Mutating a nanobody against a bacterial C_GCAxxG_C_C family protein

A tryptophan on a helix, with a proline beside it and a lysine close by, was the landmark of this site on the target, a bacterial C_GCAxxG_C_C family protein. The binder was a 117-residue nanobody. All structures and binding outcomes here were computed, not measured.

Target sequence: MDAKKAVKRHLMRGSCCSEALIRFGLELLQEDEDERLTSAASALCNGMFSGGVCGGLTGGCLLLGMVDRSAAPELCQEFCEWFEVTFASQYASIHCRDILGEDPWNKIERCQPMIMEIADKCQELLVEHGLIEEVEG

Starting nanobody: QVQLQESGGGLVQAGGSLRLSCKASGITEPLAIMTWYRQAPGKERELVALIPSDGSTLTVDSVKGRFTISRDNVQNTVYLEMNNLKPEDTAVYYCNAQDKNGYADYWGQGTQVTVSS

The predicted pose of the binder on its target:
């Protein structure tokens, strides 16, 4: 599916970082809404609401693990390496506080595009590992 | 504890105007971003407008030119001036706000806006 467009819809509806990624994951798996799962995932948003590790990074790992637990160690290692090269090098950190900095617009200018790229990468990894099929885009 | 309370909703005829307010209590510093969402019956919640503490704004295209968001950092209140209202603007309008650091966010309970044709 068009992962970037799908996760952006969840963000624009008010879901935060990790929550939006899990809602995208449920949609990708063609599963119904799961309030307990999305509520639990929301606790990772905004670096656990404390500026800690990026909710896109932790949310991406949750997405990969929810699809296949046995594949999760390999998938998460590949995803974290990609995240490091793609984003953490740019901001010199994996922490929400450092990615956001002082400008509140960075949620829109940095985080929203980042979450869109993360959704796309997670889908790519799942397809490459044969855990999901490519479906209509 | 931070609490958001919306007010100003109601019934209005098409072409009319309303002003919504959302007051934040339980805070000691201005909120980083205040946002209006709306949810029409049978539809998903959608962004309407947002305003960071510096007063710059983003308003979605469907209401651009008709709705204006503003904020009063002394009163910790965000406003939505809605002009030239249309039946499709009928929805529950929700306020959302993020704390100074942008980490925690809070939701109001919503206020109903009904636009009759």
């Amino acid at each position: 599916m068009d992962a970037k467009k799908a996760v952006k819809r969840h963000l624009m509806r008010g879901s935060c970082c990790s929550e939006a990624l899990i809602r995208f994951g449920l949609e990708l798996l063609q599963e119904d809404e799961d309030e307990r799962l999305t509520s639990a995932a929301s606790a990772l948003c905004n670096g656990m609401f404390s500026g800690g590790v990026c909710g896109g990074l932790t949310g991406g790992c949750l997405l990969l693990g929810m699809v296949d637990r046995s594949a999760a160690p390999e998938l998460c290692q590949e995803f974290c390496e990609w995240f490091e090269v793609t984003f953490a090098s740019q901001y010199a950190s994996i922490h929400c506080r450092d990615i956001l900095g002082e400008d509140p617009w960075n949620k829109i200018e940095r985080c929203q595009p980042m979450i869109m790229e993360i959704a796309d990468k997670c889908q790519e990894l799942l397809v490459e590992h044969g855990l999901i099929e490519e479906v209509e885009g | 504890q931070v609490q958001l309370q919306e007010s100003g909703g109601g019934l209005v005829q098409a072409g009319g105007s309303l002003r919504l307010s959302c007051k934040a209590s339980g805070i000691t510093e201005p909120l980083a971003i205040m946002t209006w969402y709306r949810q029409a019956p049978g539809k998903e919640r959608e962004l309407v407008a947002l305003i960071p503490s510096d007063g710059s704004t983003l308003t979605v295209d469907s209401v651009k030119g008709r709705f204006t968001i503003s904020r009063d950092n002394v009163q910790n209140t965000v406003y939505l001036e809605m002009n030239n209202l249309k039946p499709e603007d009928t929805a529950v309008y929700y306020c959302n706000a993020q704390d100074k650091n942008g980490y925690a966010d809070y939701w109001g309970q919503g206020t109903q806006v009904t636009v009759s044709s």

Numbering runs sequentially along each chain, without an antibody scheme. Initially, the nanobody's CDR2 loop lay against that tryptophan, W105, and its neighbours P104 and I108. In CDR3, Q98 and G102 hydrogen-bonded to target K107, while Y103 sat among target F49, S50, G51, C96, R97 and L100. Framework residues met target M12, R13 and G14. Each mutant was built on, and compared with, the best design so far, called the working design.

1. Q98→E in CDR3 left the predicted interaction essentially unaffected. The hydrogen bond to target K107 became a salt bridge, but pairing the charges brought no evident gain, and the mutation was not kept.

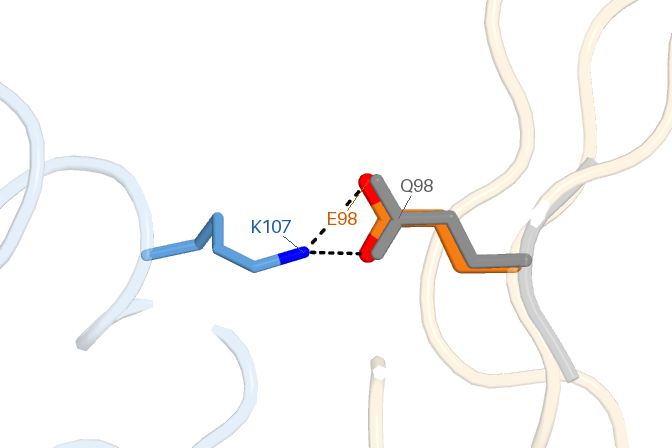
Q98→E beside target K107, with the old side chain gray, the new one orange and the target blue. Dashes in these pictures mark polar contacts in a single prediction; some don't hold up in repeat predictions, and the text doesn't count them.

2. P52→T in CDR2, with K100→H and G102→L in CDR3, gave a better predicted binder. L102 traded glycine's backbone hydrogen bond to target K107 for nonpolar contact with target L100 and P104. T52 still touched target P104 and W105, and binder position 100 had no steady partner before or after. The added packing may have outweighed losses such as binder S56's hydrogen bond to W105, though no mutation was isolated. All three were carried forward.

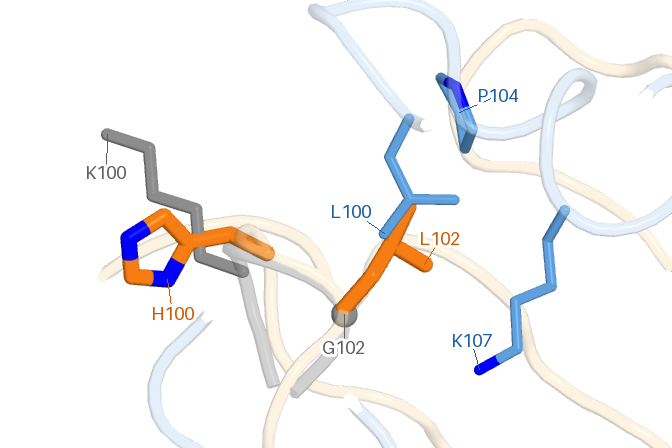
G102→L and K100→H, with target L100, P104 and K107.

3. With Q98→E set against the new working design, the predicted advantage went to the mutant, which was kept. Again a salt bridge replaced the hydrogen bond to target K107. Its value apparently depended on context, perhaps because the lysine had now lost its backbone partner at binder position 102.

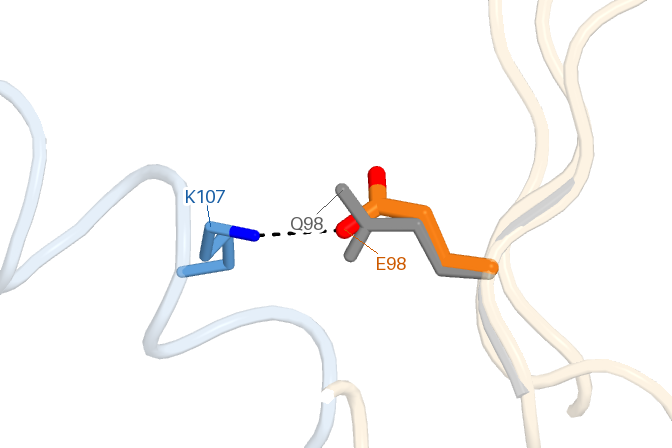
Q98→E beside target K107.

4. The mutant with T52→P, E98→L and H100→K was predicted to bind worse than the working design and was dropped. L98 touched target K107 but could not pair with its charge, while the two reversions left their own contacts unchanged. Losing the salt bridge was a plausible cost, though inseparable from the reversions.

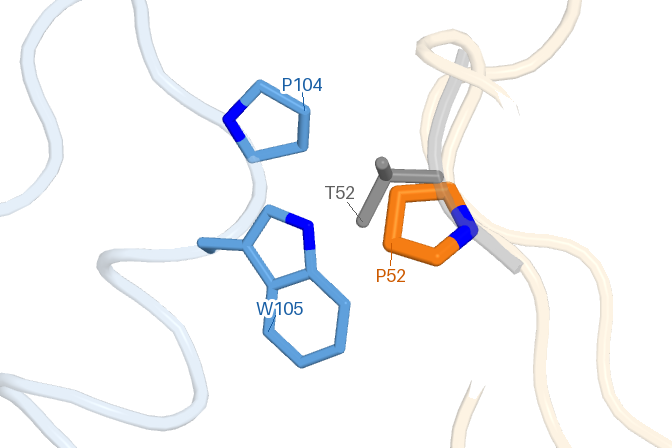
T52→P, with target P104 and W105.

5. With L50→F in CDR2 and L102→P in CDR3, the modelled interaction suffered. F50 lay more fully against target W105 and I108, but P102 gave up target L100 and P104, and binder T52 lost W105. Proline may have distorted the loop, or the larger ring may have displaced its neighbours. Neither was kept.

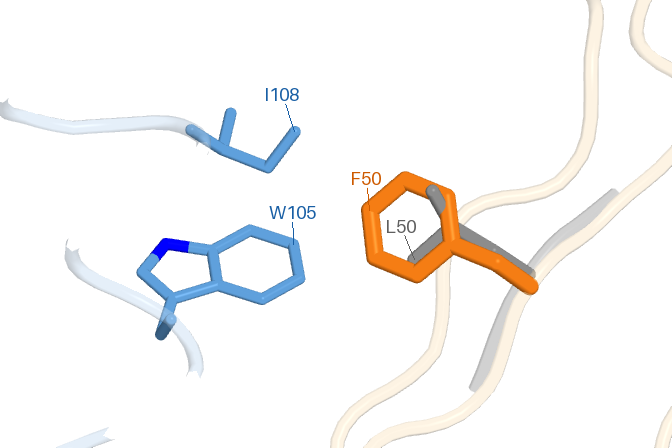
L50→F, with target W105 and I108.

6. L50→I and S56→F, both in CDR2, made a worse predicted binder and were discarded. I50 settled against target I108, which leucine had only grazed, and F56 touched target W105 as serine had. These contacts did not explain the decline.

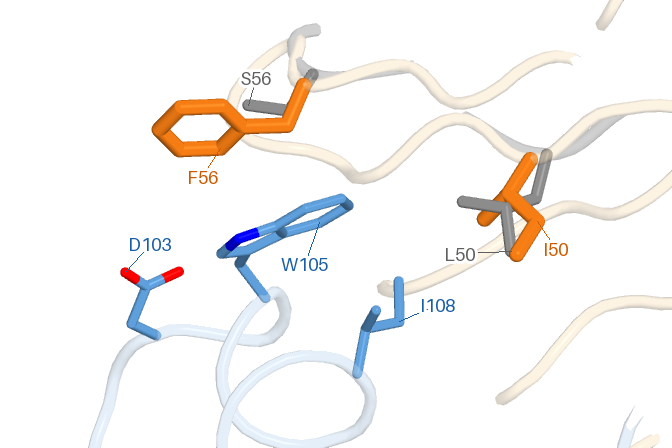
L50→I and S56→F, with target D103, W105 and I108.

7. For T52→V plus Y103→W, the predicted advantage stayed with the working design. V52 retained target P104 and W105. W103 kept the backbone hydrogen bond to target N46 and the contacts with F49, S50, G51 and R97. The bigger ring thus found no new partner, but the contacts gave no clear reason for the loss.

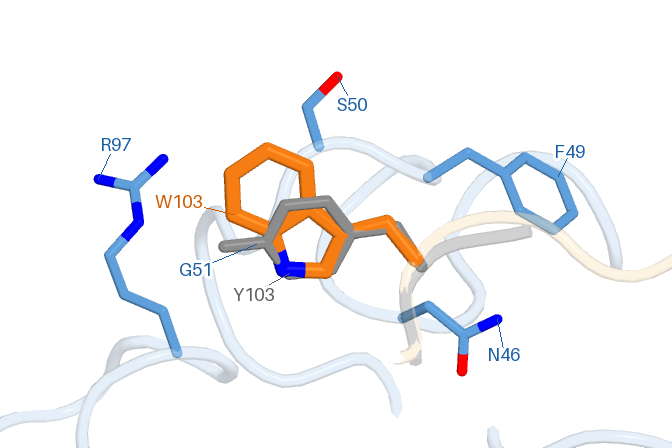
Y103→W, with target N46, F49, S50, G51 and R97.

8. The mutant carrying S53→T and S56→G in CDR2 and Y103→N in CDR3 was a far worse predicted binder and was dropped. N103 only brushed target F49, losing tyrosine's broad packing and the bond to N46. G56 nearly let go of target W105, and position 53 remained marginal at target P104. The missing ring was the likeliest cause, though not isolated here.

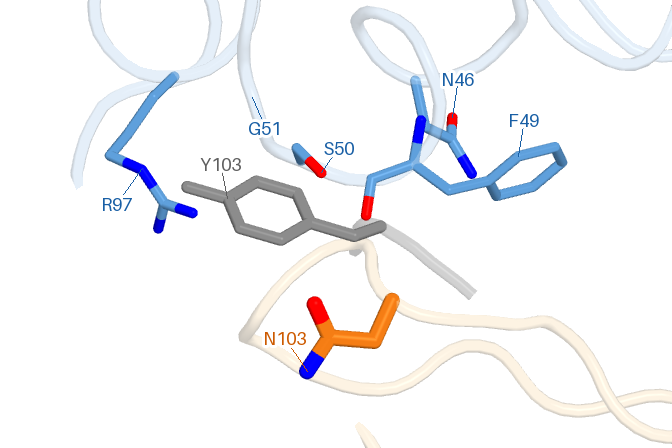
Y103→N, with target N46, F49, S50, G51 and R97.

9. With T52→N, L58→V and Y103→Q, the computed interaction suffered badly, and none was kept. In CDR2, N52 lost target P104 while V58 moved onto W105. Q103 made only glancing contact with target F49. New packing by binder A32 and I33 apparently could not make up for these losses.

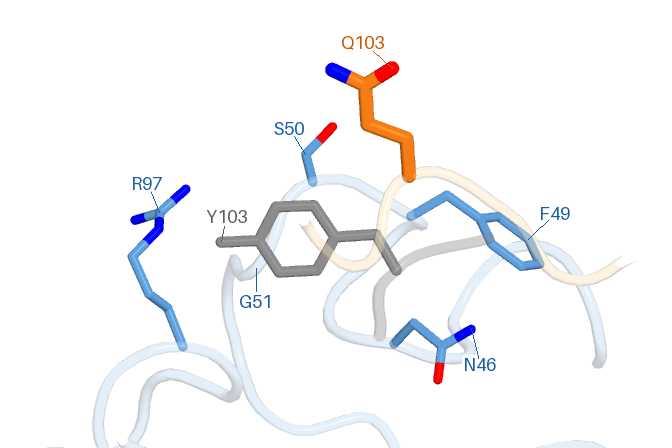
Y103→Q, with target N46, F49, S50, G51 and R97.

10. E98→D alone gave a worse predicted binder, so glutamate stayed. The salt bridge to target K107 survived, but binder L102 left target L100 and P104, and binder H100 moved onto target L100 and G101. Charge was evidently not enough, and the shorter side chain may have made the loop adjust to reach the lysine.

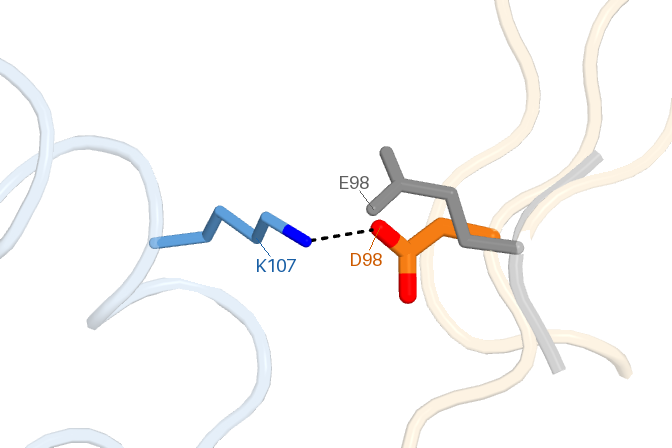
E98→D beside target K107.

11. E98→Y against the working design was roughly a tie in predicted binding, and was not adopted. Tyrosine rested against target K107 with no salt bridge. Binder L102 lost its contacts, while A32 and I33 gained target P104 and H100 gained target L100. The new packing may have compensated for the charge pair.

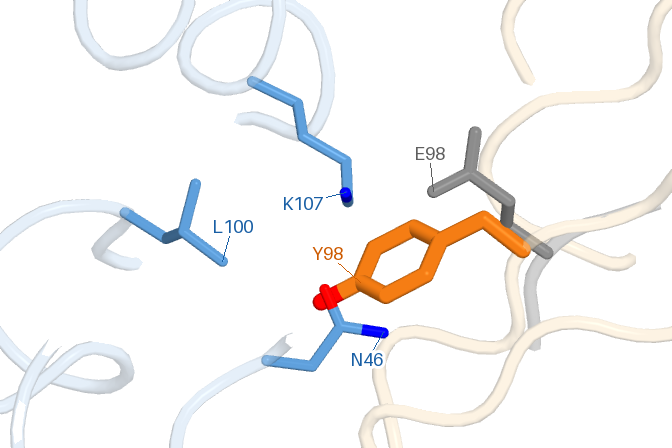
E98→Y, with target N46, L100 and K107.

12. The L50→P and L102→M mutant was predicted to bind far worse and was set aside. P50 touched target W105 but not I108, and M102 held target P104 but not L100. Those changes seemed small for such a drop. Proline, which lacks a backbone NH, may have disturbed the strand leading into CDR2.

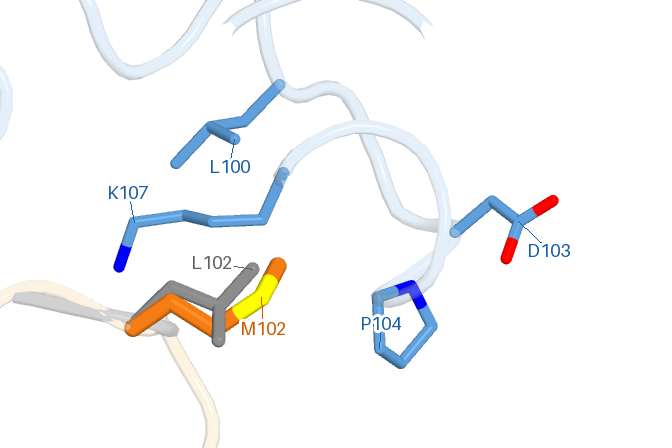
L102→M, with target L100, D103, P104 and K107.

13. With I33→Y in CDR1, the predicted interaction suffered heavily, so isoleucine stayed. Both side chains touched target K107, but with tyrosine binder L102 lost target P104. Despite added contacts elsewhere, the ring may have been too bulky for this spot beside the lysine.

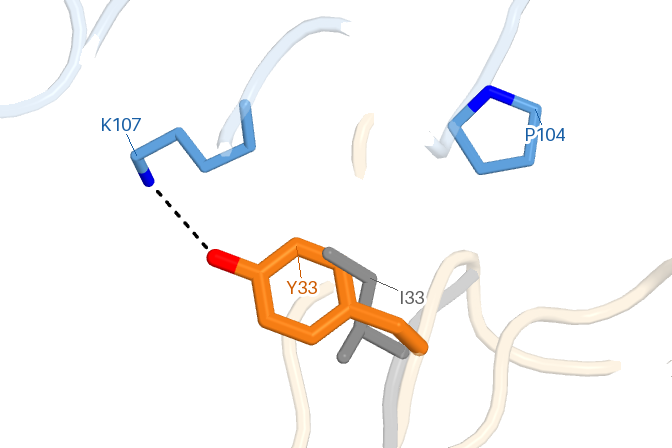
I33→Y, with target P104 and K107.

14. A32→V in CDR1 made a worse predicted binder and was not kept. Valine pressed against target P104, which alanine had hardly reached. Closer contact did not help, possibly because the branched side chain hindered seating against the helix.

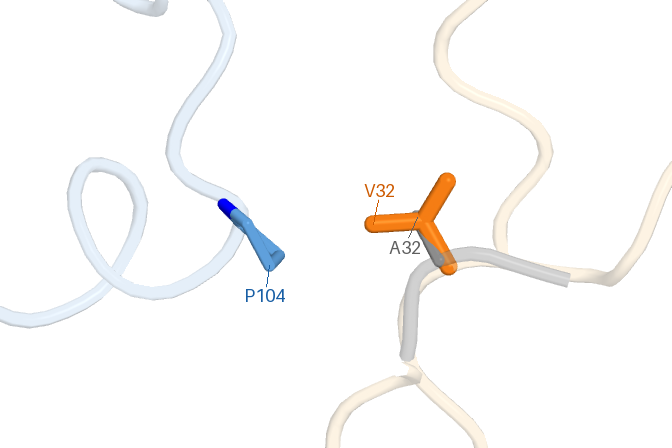
A32→V beside target P104.

15. For Y103→D, the predicted advantage lay with the working design by a wide margin. The mutant could not be placed reliably on the target, so its contacts could not be read. This single mutation showed how much the model depended on Y103, presumably because a small charged group cannot replace a broad ring against target F49 and its neighbours.

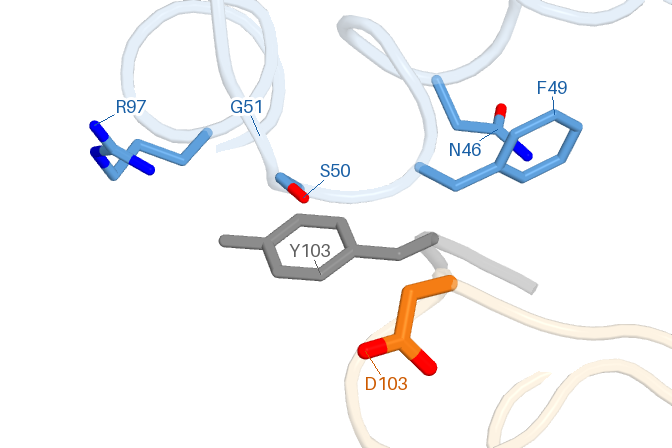
Y103→D, with target N46, F49, S50, G51 and R97.

16. The mutant with A32→S in CDR1 and A104→R in CDR3 was a better predicted binder and became the working design. S32 still only skimmed target P104, and R104 lightly reached target N46 and F49, where alanine had no steady contact. Binder H100 took over target L100 and P104 from L102, and Y103 regained target C96. The gain may have come from CDR3 resettling, and neither mutation could be credited alone.

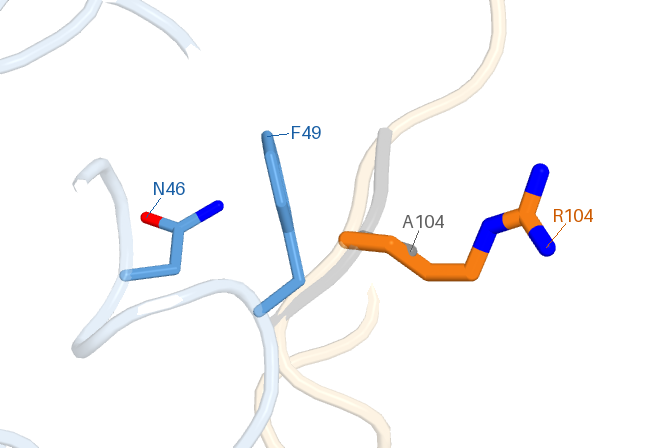
A104→R, with target N46 and F49.

17. With S32→Y and L58→W, the modelled interaction suffered severely, and both were rejected. Y32 leaned on target P104, while position 58 switched from target W105 to M12. Either large ring could have crowded the interface.

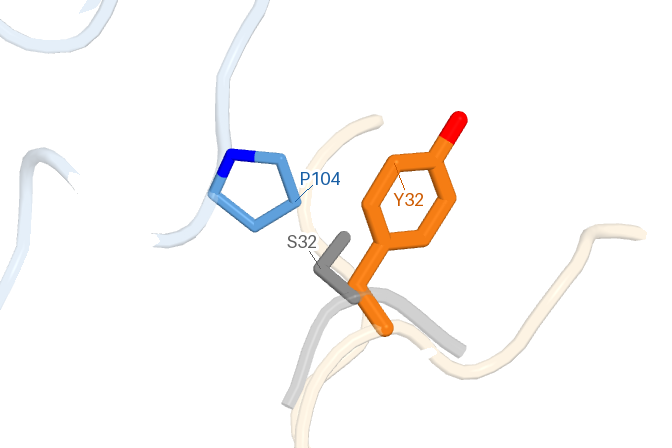
S32→Y beside target P104.

The best design overall was mutant 16, carrying A32→S, P52→T, Q98→E, K100→H, G102→L and A104→R. It was predicted to bind far better than the start, with a confidently modelled interface.

Final nanobody: QVQLQESGGGLVQAGGSLRLSCKASGITEPLSIMTWYRQAPGKERELVALITSDGSTLTVDSVKGRFTISRDNVQNTVYLEMNNLKPEDTAVYYCNAEDHNLYRDYWGQGTQVTVSS

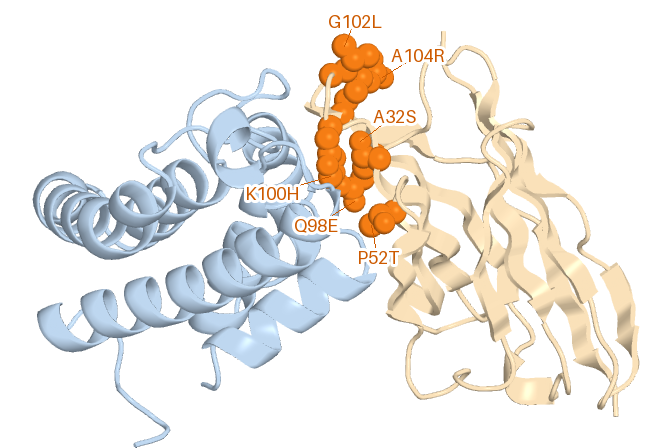
The final complex, with the target pale blue, the binder pale orange and the side chains that differ from the start as orange spheres.

For this target, the predictions favored tyrosine at binder position 103, spread over target F49, S50, G51 and R97 with a backbone hydrogen bond to N46. Beside target K107, they favored isoleucine at 33 and a long side chain at 98, either glutamate for a salt bridge or, about equally, tyrosine for packing. Target P104 and W105 were best met by modest CDR2 side chains (T52, S56 and L58), with a small residue at 32 and either H100 or L102 covering target L100 and P104. The framework contacts with target M12, R13 and G14 persisted but were never tested by mutation.

The predictions disfavored smaller polar or acidic residues at binder 103, bulk at 32 or 33, and aspartate at 98. Mutants that replaced binder L50 or put proline at 102 also fared worse, although those mutations were only seen in combination.